# Fitting a minibinder to a YbjN domain protein

An arginine sits in a loop of our target, a YbjN domain-containing protein from Bacteroidota. It offers a binder three kinds of chemistry at once: a positive charge, hydrogen-bond donors and a long carbon stalk to lean against. Strands and helices make up much of the surrounding site.

Target sequence: MTSIETVKQYIRHLCADIGVNADDIYNEQTGAWYFVQGSSTIEVFLTAQKNPEQEQQIFIRCMSPLCAIPRDIPKQFMLYKTALAINATYLGYKLTADESRGILCAVTERNIEGMDYTEMINLIRDLGFWAGKLDLFLKKEMLAS

Starting minibinder, 78 residues: MSEFEEILKKFKPKSFIQLLASLARKGELTEEGKEFVAKHPERFIELYEKHKDEPNPNKVSASLMKEFGPEIFALAER

Here is the predicted structure of the unmutated complex.
Amino acid sequence: MTSIETVKQYIRHLCADIGVNADDIYNEQTGAWYFVQGSSTIEVFLTAQKNPEQEQQIFIRCMSPLCAIPRDIPKQFMLYKTALAINATYLGYKLTADESRGILCAVTERNIEGMDYTEMINLIRDLGFWAGKLDLFLKKEMLAS
Amino acid sequence: MSEFEEILKKFKPKSFIQLLASLARKGELTEEGKEFVAKHPERFIELYEKHKDEPNPNKVSASLMKEFGPEIFALAER
Repeated sequence: MTSIETVKQYIRHLCADIGVNADDIYNEQTGAWYFVQGSSTIEVFLTAQKNPEQEQQIFIRCMSPLCAIPRDIPKQFMLYKTALAINATYLGYKLTADESRGILCAVTERNIEGMDYTEMINLIRDLGFWAGKLDLFLKKEMLAS
Repeated sequence: MSEFEEILKKFKPKSFIQLLASLARKGELTEEGKEFVAKHPERFIELYEKHKDEPNPNKVSASLMKEFGPEIFALAER
């Protein structure tokens, strides 16, 4: 059984393996651990999902900022259309708009129930790999200058 | 071009330059980010000297995040 505390232990273990203290990359205001892989920042946090009559389900969520959402409506439409096409084509992540920050993000998550350490590491590392690819692709596709 | 780019050419720390080059490549510093680095070259050199021998980019990032918060990552975003 995988609890919130077990996931925090996994995060501390990962941090030790990469030579950093987990407390040094944790931000209390956002509730996230901030990892760096290549050119990508990966924000890792735990979040709950429930309705009033069901048990709370805890997810680990990983987010990596990709680019700003253009204010120009035709460019914004093309970005969203491209993001939806990518979501239809590729597996293991999704492109989402973070309205509060005005950015497009690559996101992945899973229920922590039954998750082991290797599965958590792969979730984080795979997102970092794809975020790097997506960052370059979206910059070329949108021609933002 | 910018004083930031000249500083990067002059200083070649494995981890700090790689982190900053990574941020710059993302599109790369905002105009505000470029202006910050250009206006405070002594502070930027101080950060370089602090981290120049640190090969672990997560330790450099952790140090920068402690001092500036997660806003340090936004210097490269729009």

The structures and binding effects here all come from a structure prediction model, so treat them as plausible estimates, not measurements. In each round, a script makes one or two swaps in the parent sequence, the best binder so far.

## Round 1: Ala62Met + Met65Trp

The starting binder has no reliable placement on the target, so its contacts are unknown. Do two larger hydrophobic side chains in its helix 5 help?

Prediction: The pair is expected to reduce affinity and is dropped. The placement stays uncertain, leaving no contacts to explain why.

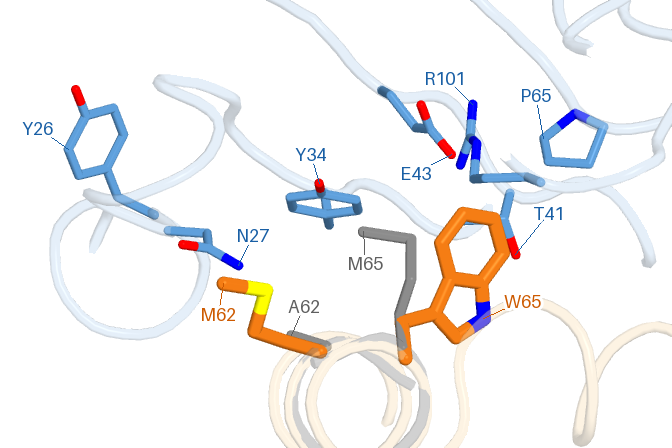
Ala62Met + Met65Trp near target Tyr34, Glu43 and Arg101, with the old binder overlaid on the new pose, old side chains gray, new ones orange and target residues blue. Here and below, any dashes link polar atoms that lie close in one sampled model; only those that persist from model to model count as bonds in the text.

## Round 2: Gly27Pro

Binder Gly27 lies in a loop, with no known partner. What happens when rigid proline replaces flexible glycine?

Prediction: Computed binding is about the same. The binder still lacks a dependable pose, and glycine stays.

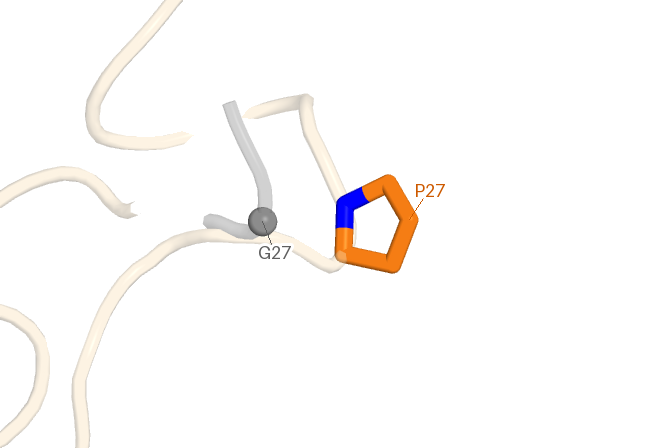
Gly27Pro, with the old binder overlaid on the new pose and no target residue near enough to draw.

## Round 3: Asn58Met + Ala62His

Neither of these helix 5 positions has contacts we can trust. How do an oily methionine and a polar histidine ring fare?

Prediction: The calculation disfavors them. With the pose still unresolved, the cause is unclear.

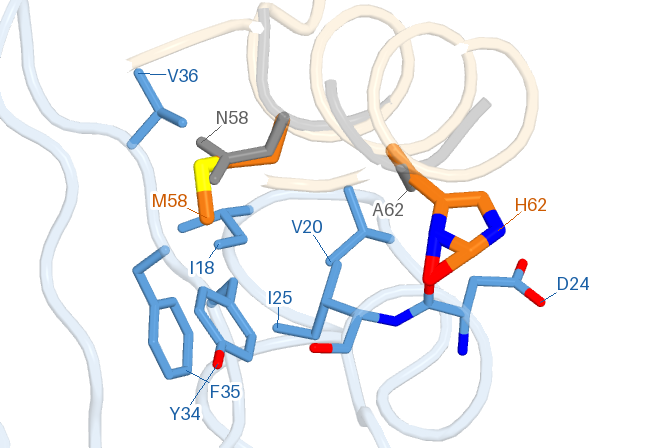
Asn58Met + Ala62His near target Ile18, Asp24 and Val36.

## Round 4: Glu28Asp + Glu77Ile

These two loop glutamates have no assignable partners. Does it matter if one is shortened and the other turns hydrophobic?

Prediction: Expected affinity hardly moves. No convincing pose appears, and neither swap is kept.

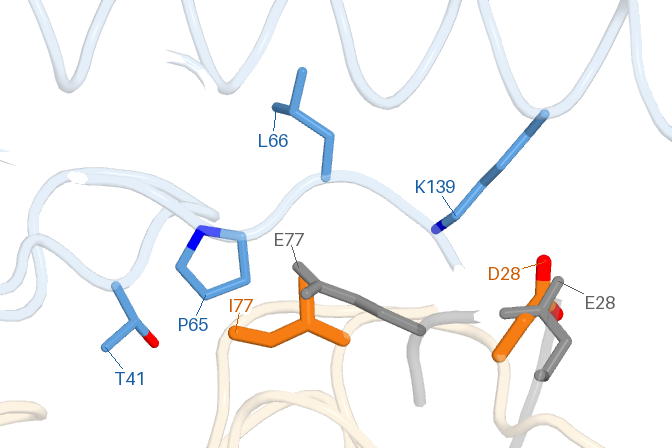
Glu28Asp + Glu77Ile with target Thr41, Pro65 and Lys139, the old binder overlaid on the new pose.

## Round 5: Arg25His + Ala62Val

With contacts still unknown, helix 2 gives up a positive charge and helix 5 gains a branched side chain. What follows?

Prediction: The variant is about level by the score, and just as hard to place. The starting design remains the parent sequence.

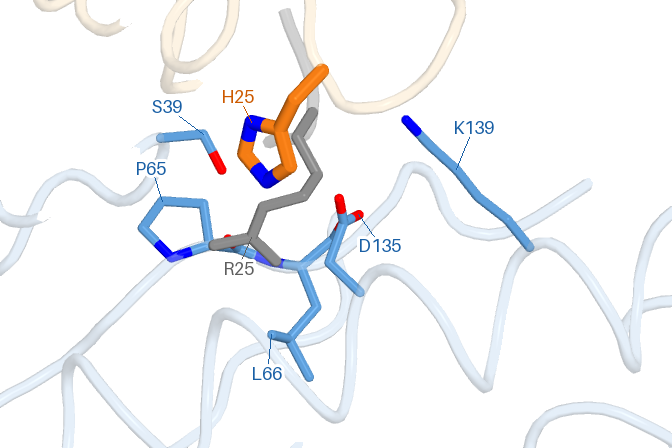
Arg25His near target Ser39, Asp135 and Lys139, the old binder overlaid on the new pose.

## Round 6: Gly27Gln + Asn56Thr

Neither loop residue has an established partner. What do these two polar replacements do?

Prediction: Binding is predicted to stay much the same, with the pose unsettled. Both swaps are set aside.

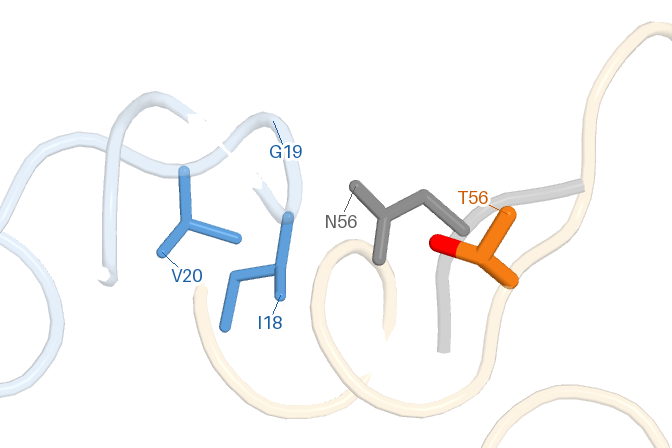
Asn56Thr beside target Ile18, Gly19 and Val20.

## Round 7: Ser22Asn + Ala76Pro

Binder Ser22 is in helix 2 and Ala76 in the tail, both without known contacts. What comes of a longer polar side chain and a stiffer tail?

Prediction: The pair is predicted to boost binding and joins the parent sequence.

A credible pose now emerges. Binder Pro76 rests against target Thr30 and the loop arginine, Arg101, while binder Asn22 grazes target Ser39. Proline may hold the tail in a suitable shape, though neither swap is tested alone.

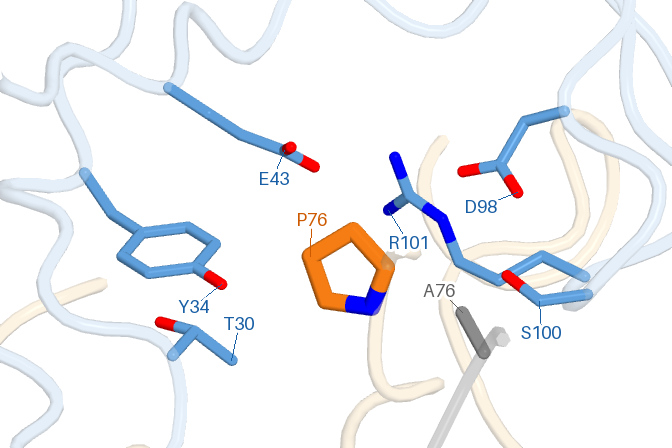
Ala76Pro near target Thr30, Ser100 and Arg101, the old binder overlaid on the new pose.

## Round 8: Lys26Glu + Glu77His

Binder Lys26 forms a salt bridge with target Asp135, hydrogen-bonds to the target's Ser39 backbone and lies against its Pro65 and Leu66. Binder Glu77 meets target Ser100, bonding through its own backbone. What if both charges change?

Prediction: This variant is predicted to bind worse and is discarded. The pose becomes unreliable again, perhaps because target Asp135 repels the new glutamate, although histidine may contribute.

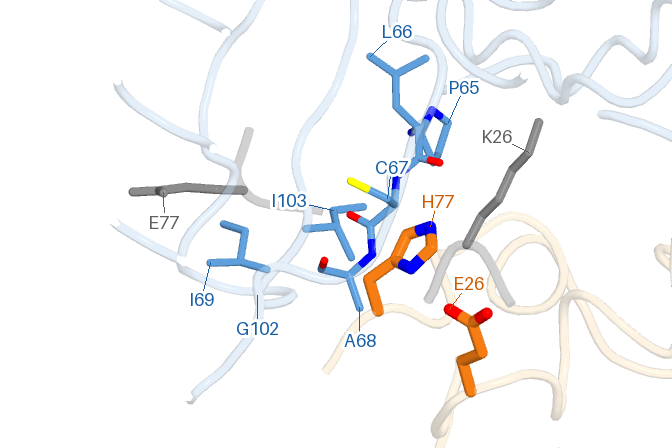
Lys26Glu + Glu77His with target Pro65, Leu66 and Ile103, the variant overlaid on the earlier design's pose.

## Round 9: Lys14Gly + Glu28Leu

Binder Lys14 makes no lasting target contact. Binder Glu28 hydrogen-bonds to target Thr41 and touches target Pro65, but sits near the target's negative Glu43. How does removing both charges play out?

Prediction: The calculation favors the pair, and both swaps carry forward.

Binder Leu28 keeps the contact with target Pro65, losing both the hydrogen bond and the like-charge pairing. The backbone of binder Ala74 gains a bond to target Arg101. This round alone cannot say which swap helps.

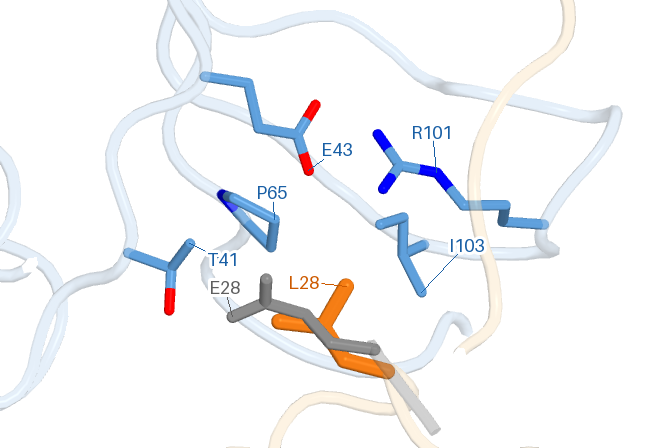
Glu28Leu beside target Thr41, Glu43 and Pro65.

## Round 10: Asn56Leu

Binder Asn56 hydrogen-bonds to the backbone of target Ile18. Can similarly sized leucine stand in?

Prediction: Leucine is predicted to diminish binding, so asparagine stays. The new side chain finds no steady partner. Contacts appear elsewhere, but they apparently do not repay the lost hydrogen bond.

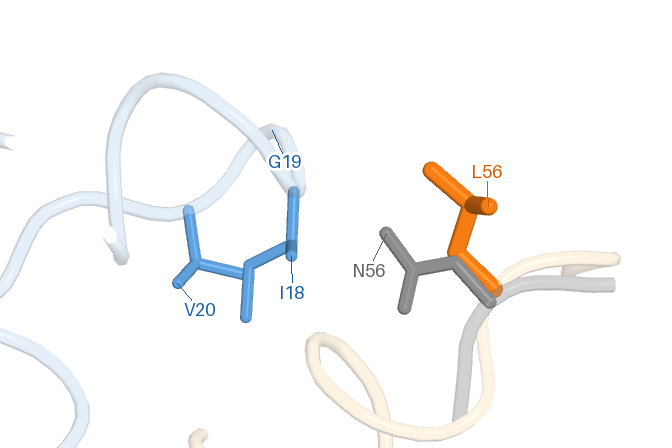
Asn56Leu beside target Ile18, Gly19 and Val20.

## Round 11: Lys26Glu + Lys59Ile

Binder Lys26 engages target Ser39, Leu66 and Asp135, whereas binder Lys59 only skims target Gly19 and Val20. What does replacing both lysines do?

Prediction: The result is inferior by the score and is not kept. Binder Ile59 remains peripheral, and Glu26 touches target Pro65 and Leu66 without lysine's hydrogen bond or salt bridge. That makes position 26 the likelier cause.

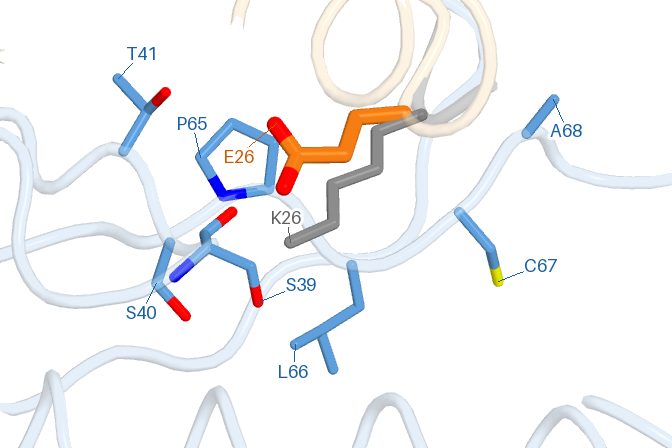
Lys26Glu near target Ser39, Pro65 and Leu66.

## Round 12: Gly27Phe + Pro70Leu

Binder Gly27 brushes target Arg101 and Ile103, and binder Pro70 sits against target Gln29. How do bigger hydrophobic residues suit these loops?

Prediction: They are expected to reduce affinity sharply and are dropped. The binder can no longer be placed reliably. Glycine and proline often set a loop's shape, so either loss might distort the binder.

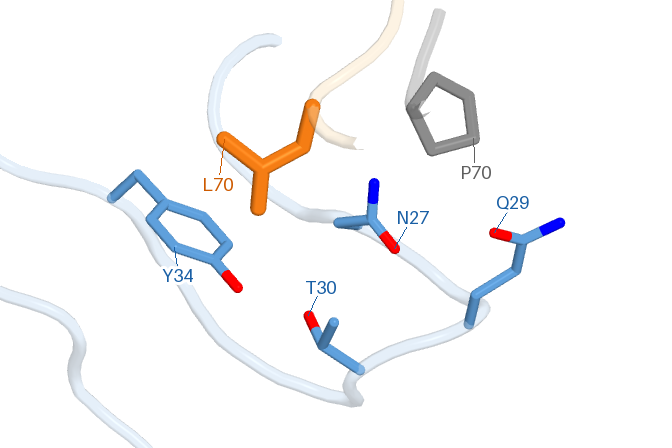
Pro70Leu near target Asn27, Gln29 and Thr30.

## Round 13: Leu28Ile + Glu77Ser

Binder Leu28 leans on target Pro65, while binder Glu77 just reaches target Ser100. Do an isomer and a smaller polar residue fit differently?

Prediction: The pair is disfavored by the calculation, and the parent sequence stands.

Binder Ile28 adds contact with target Thr41, and the backbone of binder Ser77 bonds to target Asp98. However, binder Arg78 loses its salt bridge to target Glu43, and binder Ala74 its bond to target Arg101. Those losses may outweigh the gains.

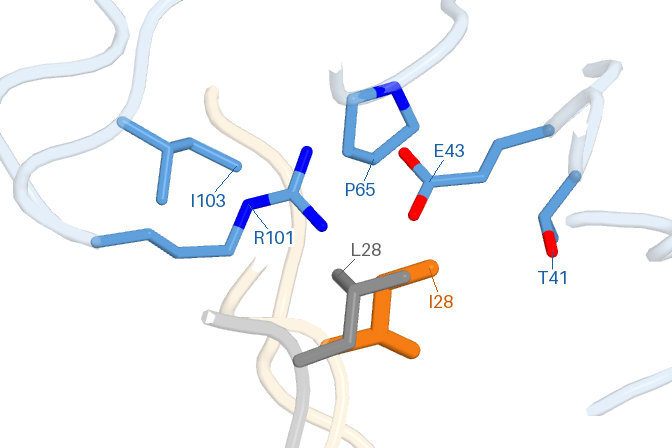
Leu28Ile beside target Thr41, Glu43 and Pro65.

## Round 14: Leu75Glu + Pro76Gly

In the binder's tail, Leu75 contacts target Thr30 and Tyr34, and Pro76 contacts target Arg101. What does a more polar, flexible tail do?

Prediction: Expected affinity is essentially unchanged, and the swaps are not adopted.

Binder Glu75 still touches target Thr30 and hydrogen-bonds to target Asn27, while binder Gly76 makes only glancing contact. Binder Lys26 loses its salt bridge, but binder Lys66 gains one with target Asp24. The trades seem to cancel.

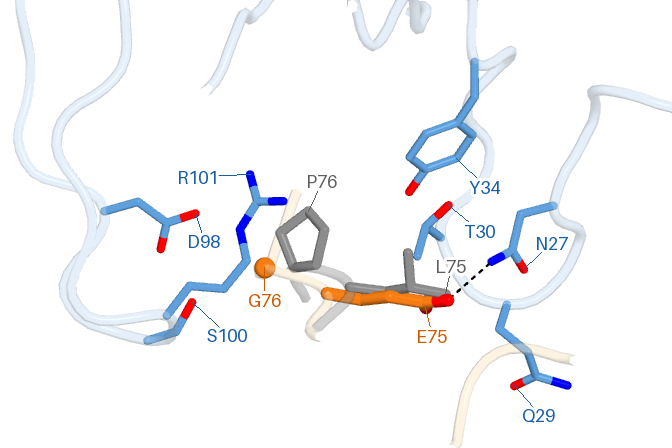
Leu75Glu + Pro76Gly near target Asn27, Thr30, Tyr34 and Arg101.

## Round 15: Gly27Arg

Binder Gly27 lies at the fringe of target Arg101 and Ile103. Is there room for a long, positive side chain?

Prediction: The calculation has no real preference, so glycine remains. Binder Arg27 reaches target Ala68, which suggests that there is room here but little to gain from filling it.

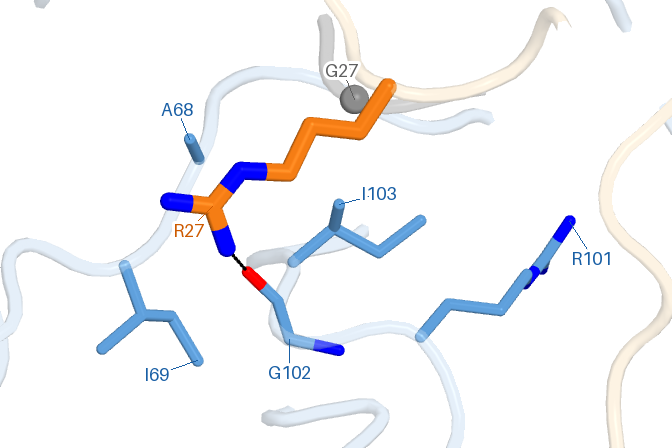
Gly27Arg near target Ala68, Arg101 and Ile103.

## Round 16: Lys26Glu

Binder Lys26 links the target's Ser39 backbone, Leu66 and Asp135. What does reversing its charge do alone?

Prediction: The variant is predicted to bind far worse, and lysine stays.

Binder Glu26 turns to target Thr41 and Pro65 instead. Glutamate can neither pair with aspartate nor donate a hydrogen bond to a backbone carbonyl. Since round 14 tolerates losing the salt bridge, the cost probably also reflects the missing backbone bond or charge repulsion.

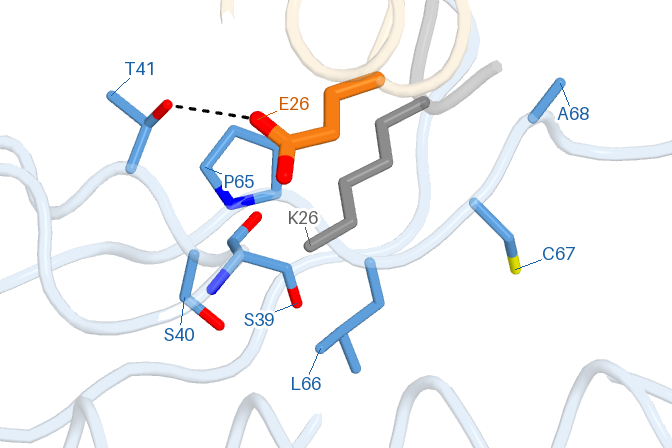
Lys26Glu near target Ser39, Thr41, Pro65 and Leu66.

## Round 17: Arg25Asn + Asn58Leu

Binder Arg25 also pairs with target Asp135, close to the target's positive Lys139. Binder Asn58 nestles against target Ile18 and Val36, hydrogen-bonding to the latter's backbone. What if both positions become less polar?

Prediction: The calculation strongly disfavors this, and both swaps are dropped. No trustworthy pose remains. Removing polar anchors from two helices could explain it, though their shares cannot be separated.

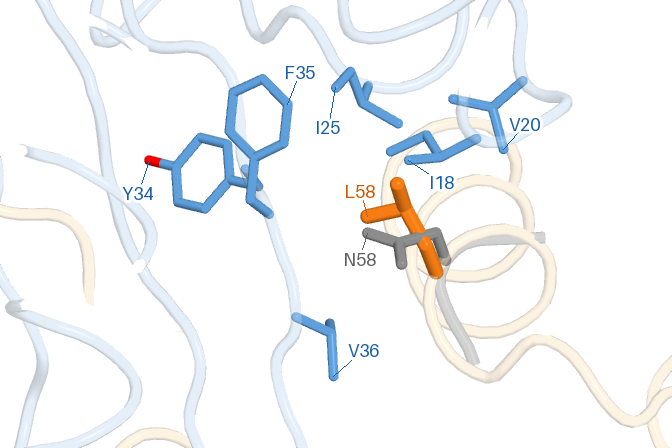
Asn58Leu near target Ile18, Val20 and Val36.

## Round 18: Leu19Phe + Asn58Val

Binder Leu19 scarcely reaches target Val36, whose backbone bonds to binder Asn58. Do phenylalanine and valine suit this hydrophobic patch?

Prediction: Together they are predicted to diminish binding, so neither is kept. Binder Phe19 stays marginal. Binder Val58 touches target Ile18, Val20 and Val36 but makes no hydrogen bond, hinting that extra packing cannot replace it.

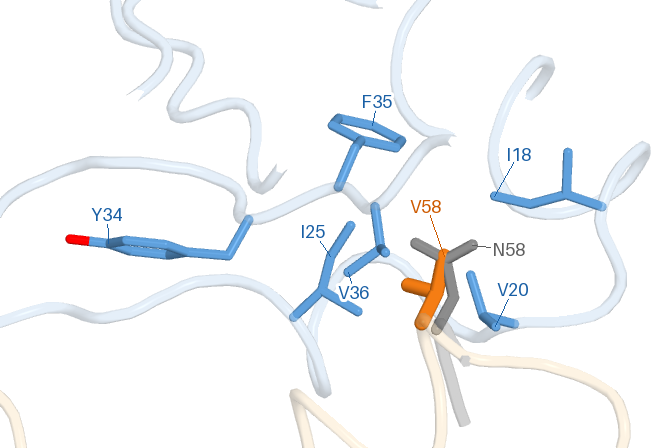
Asn58Val near target Ile18, Val20 and Val36.

## Round 19: Leu28Glu

Binder Leu28 rests on target Pro65. What happens when the original glutamate returns, with binder Gly14 still in place?

Prediction: The swap is expected to enhance affinity greatly and enters the parent sequence. Binder Glu28 still touches target Pro65 and regains its hydrogen bond to target Thr41, which plausibly outweighs the nearby negative charge of target Glu43.

This also untangles round 9. The design now differs from that of round 7 only by Lys14Gly, so that swap appears to supply the gain, with leucine a costly passenger. Binder Gly14 has no steady target contact to explain its benefit.

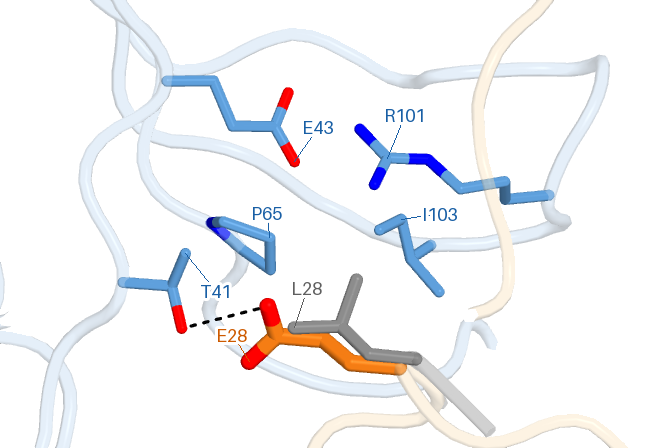
Leu28Glu beside target Thr41, Glu43 and Pro65.

## The final design: Lys14Gly + Ser22Asn + Ala76Pro

The round 19 design is the best overall. It has a confidently modelled interface and is predicted to bind far better than the start.

Final sequence: MSEFEEILKKFKPGSFIQLLANLARKGELTEEGKEFVAKHPERFIELYEKHKDEPNPNKVSASLMKEFGPEIFALPER

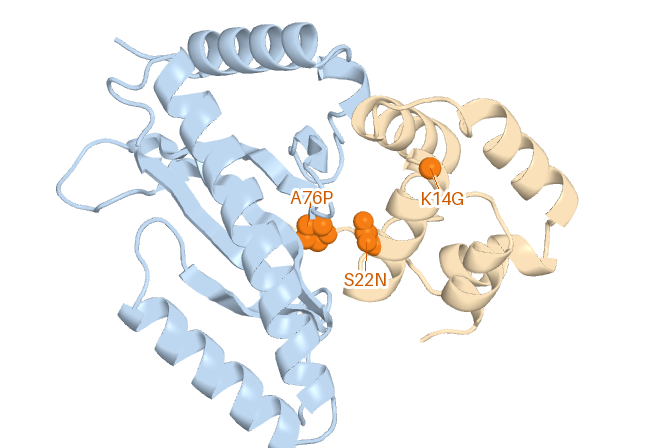
The whole final complex, with the target pale blue, the binder pale orange and the side chains that differ from the start as orange spheres.

## What this target wants from a binder

The predictions favor positive side chains at binder positions 25 and 26, facing target Asp135. The evidence is firmest for Lys26, which also bonds to the target's Ser39 backbone. Every variant with glutamate there is disfavored.

They also favor hydrogen-bonding side chains: binder Glu28 for target Thr41, binder Asn56 for the target's Ile18 backbone and, less certainly, binder Asn58 for the target's Val36 backbone. Hydrophobic replacements are best avoided at all three, even where the neighboring target side chains look oily.

Around target Thr30 and Arg101, the favored design lays down its tail, Ala74 through Pro76, while binder Arg78 pairs with target Glu43. Binder positions 75 and 76 tolerate a polar, flexible alternative, and position 27 accepts arginine, but Gly27Phe + Pro70Leu is a combination to avoid. Finally, the predictions favor binder Asn22 with Pro76, the pair that first gives a defined pose, and glycine at position 14, away from any steady target contact.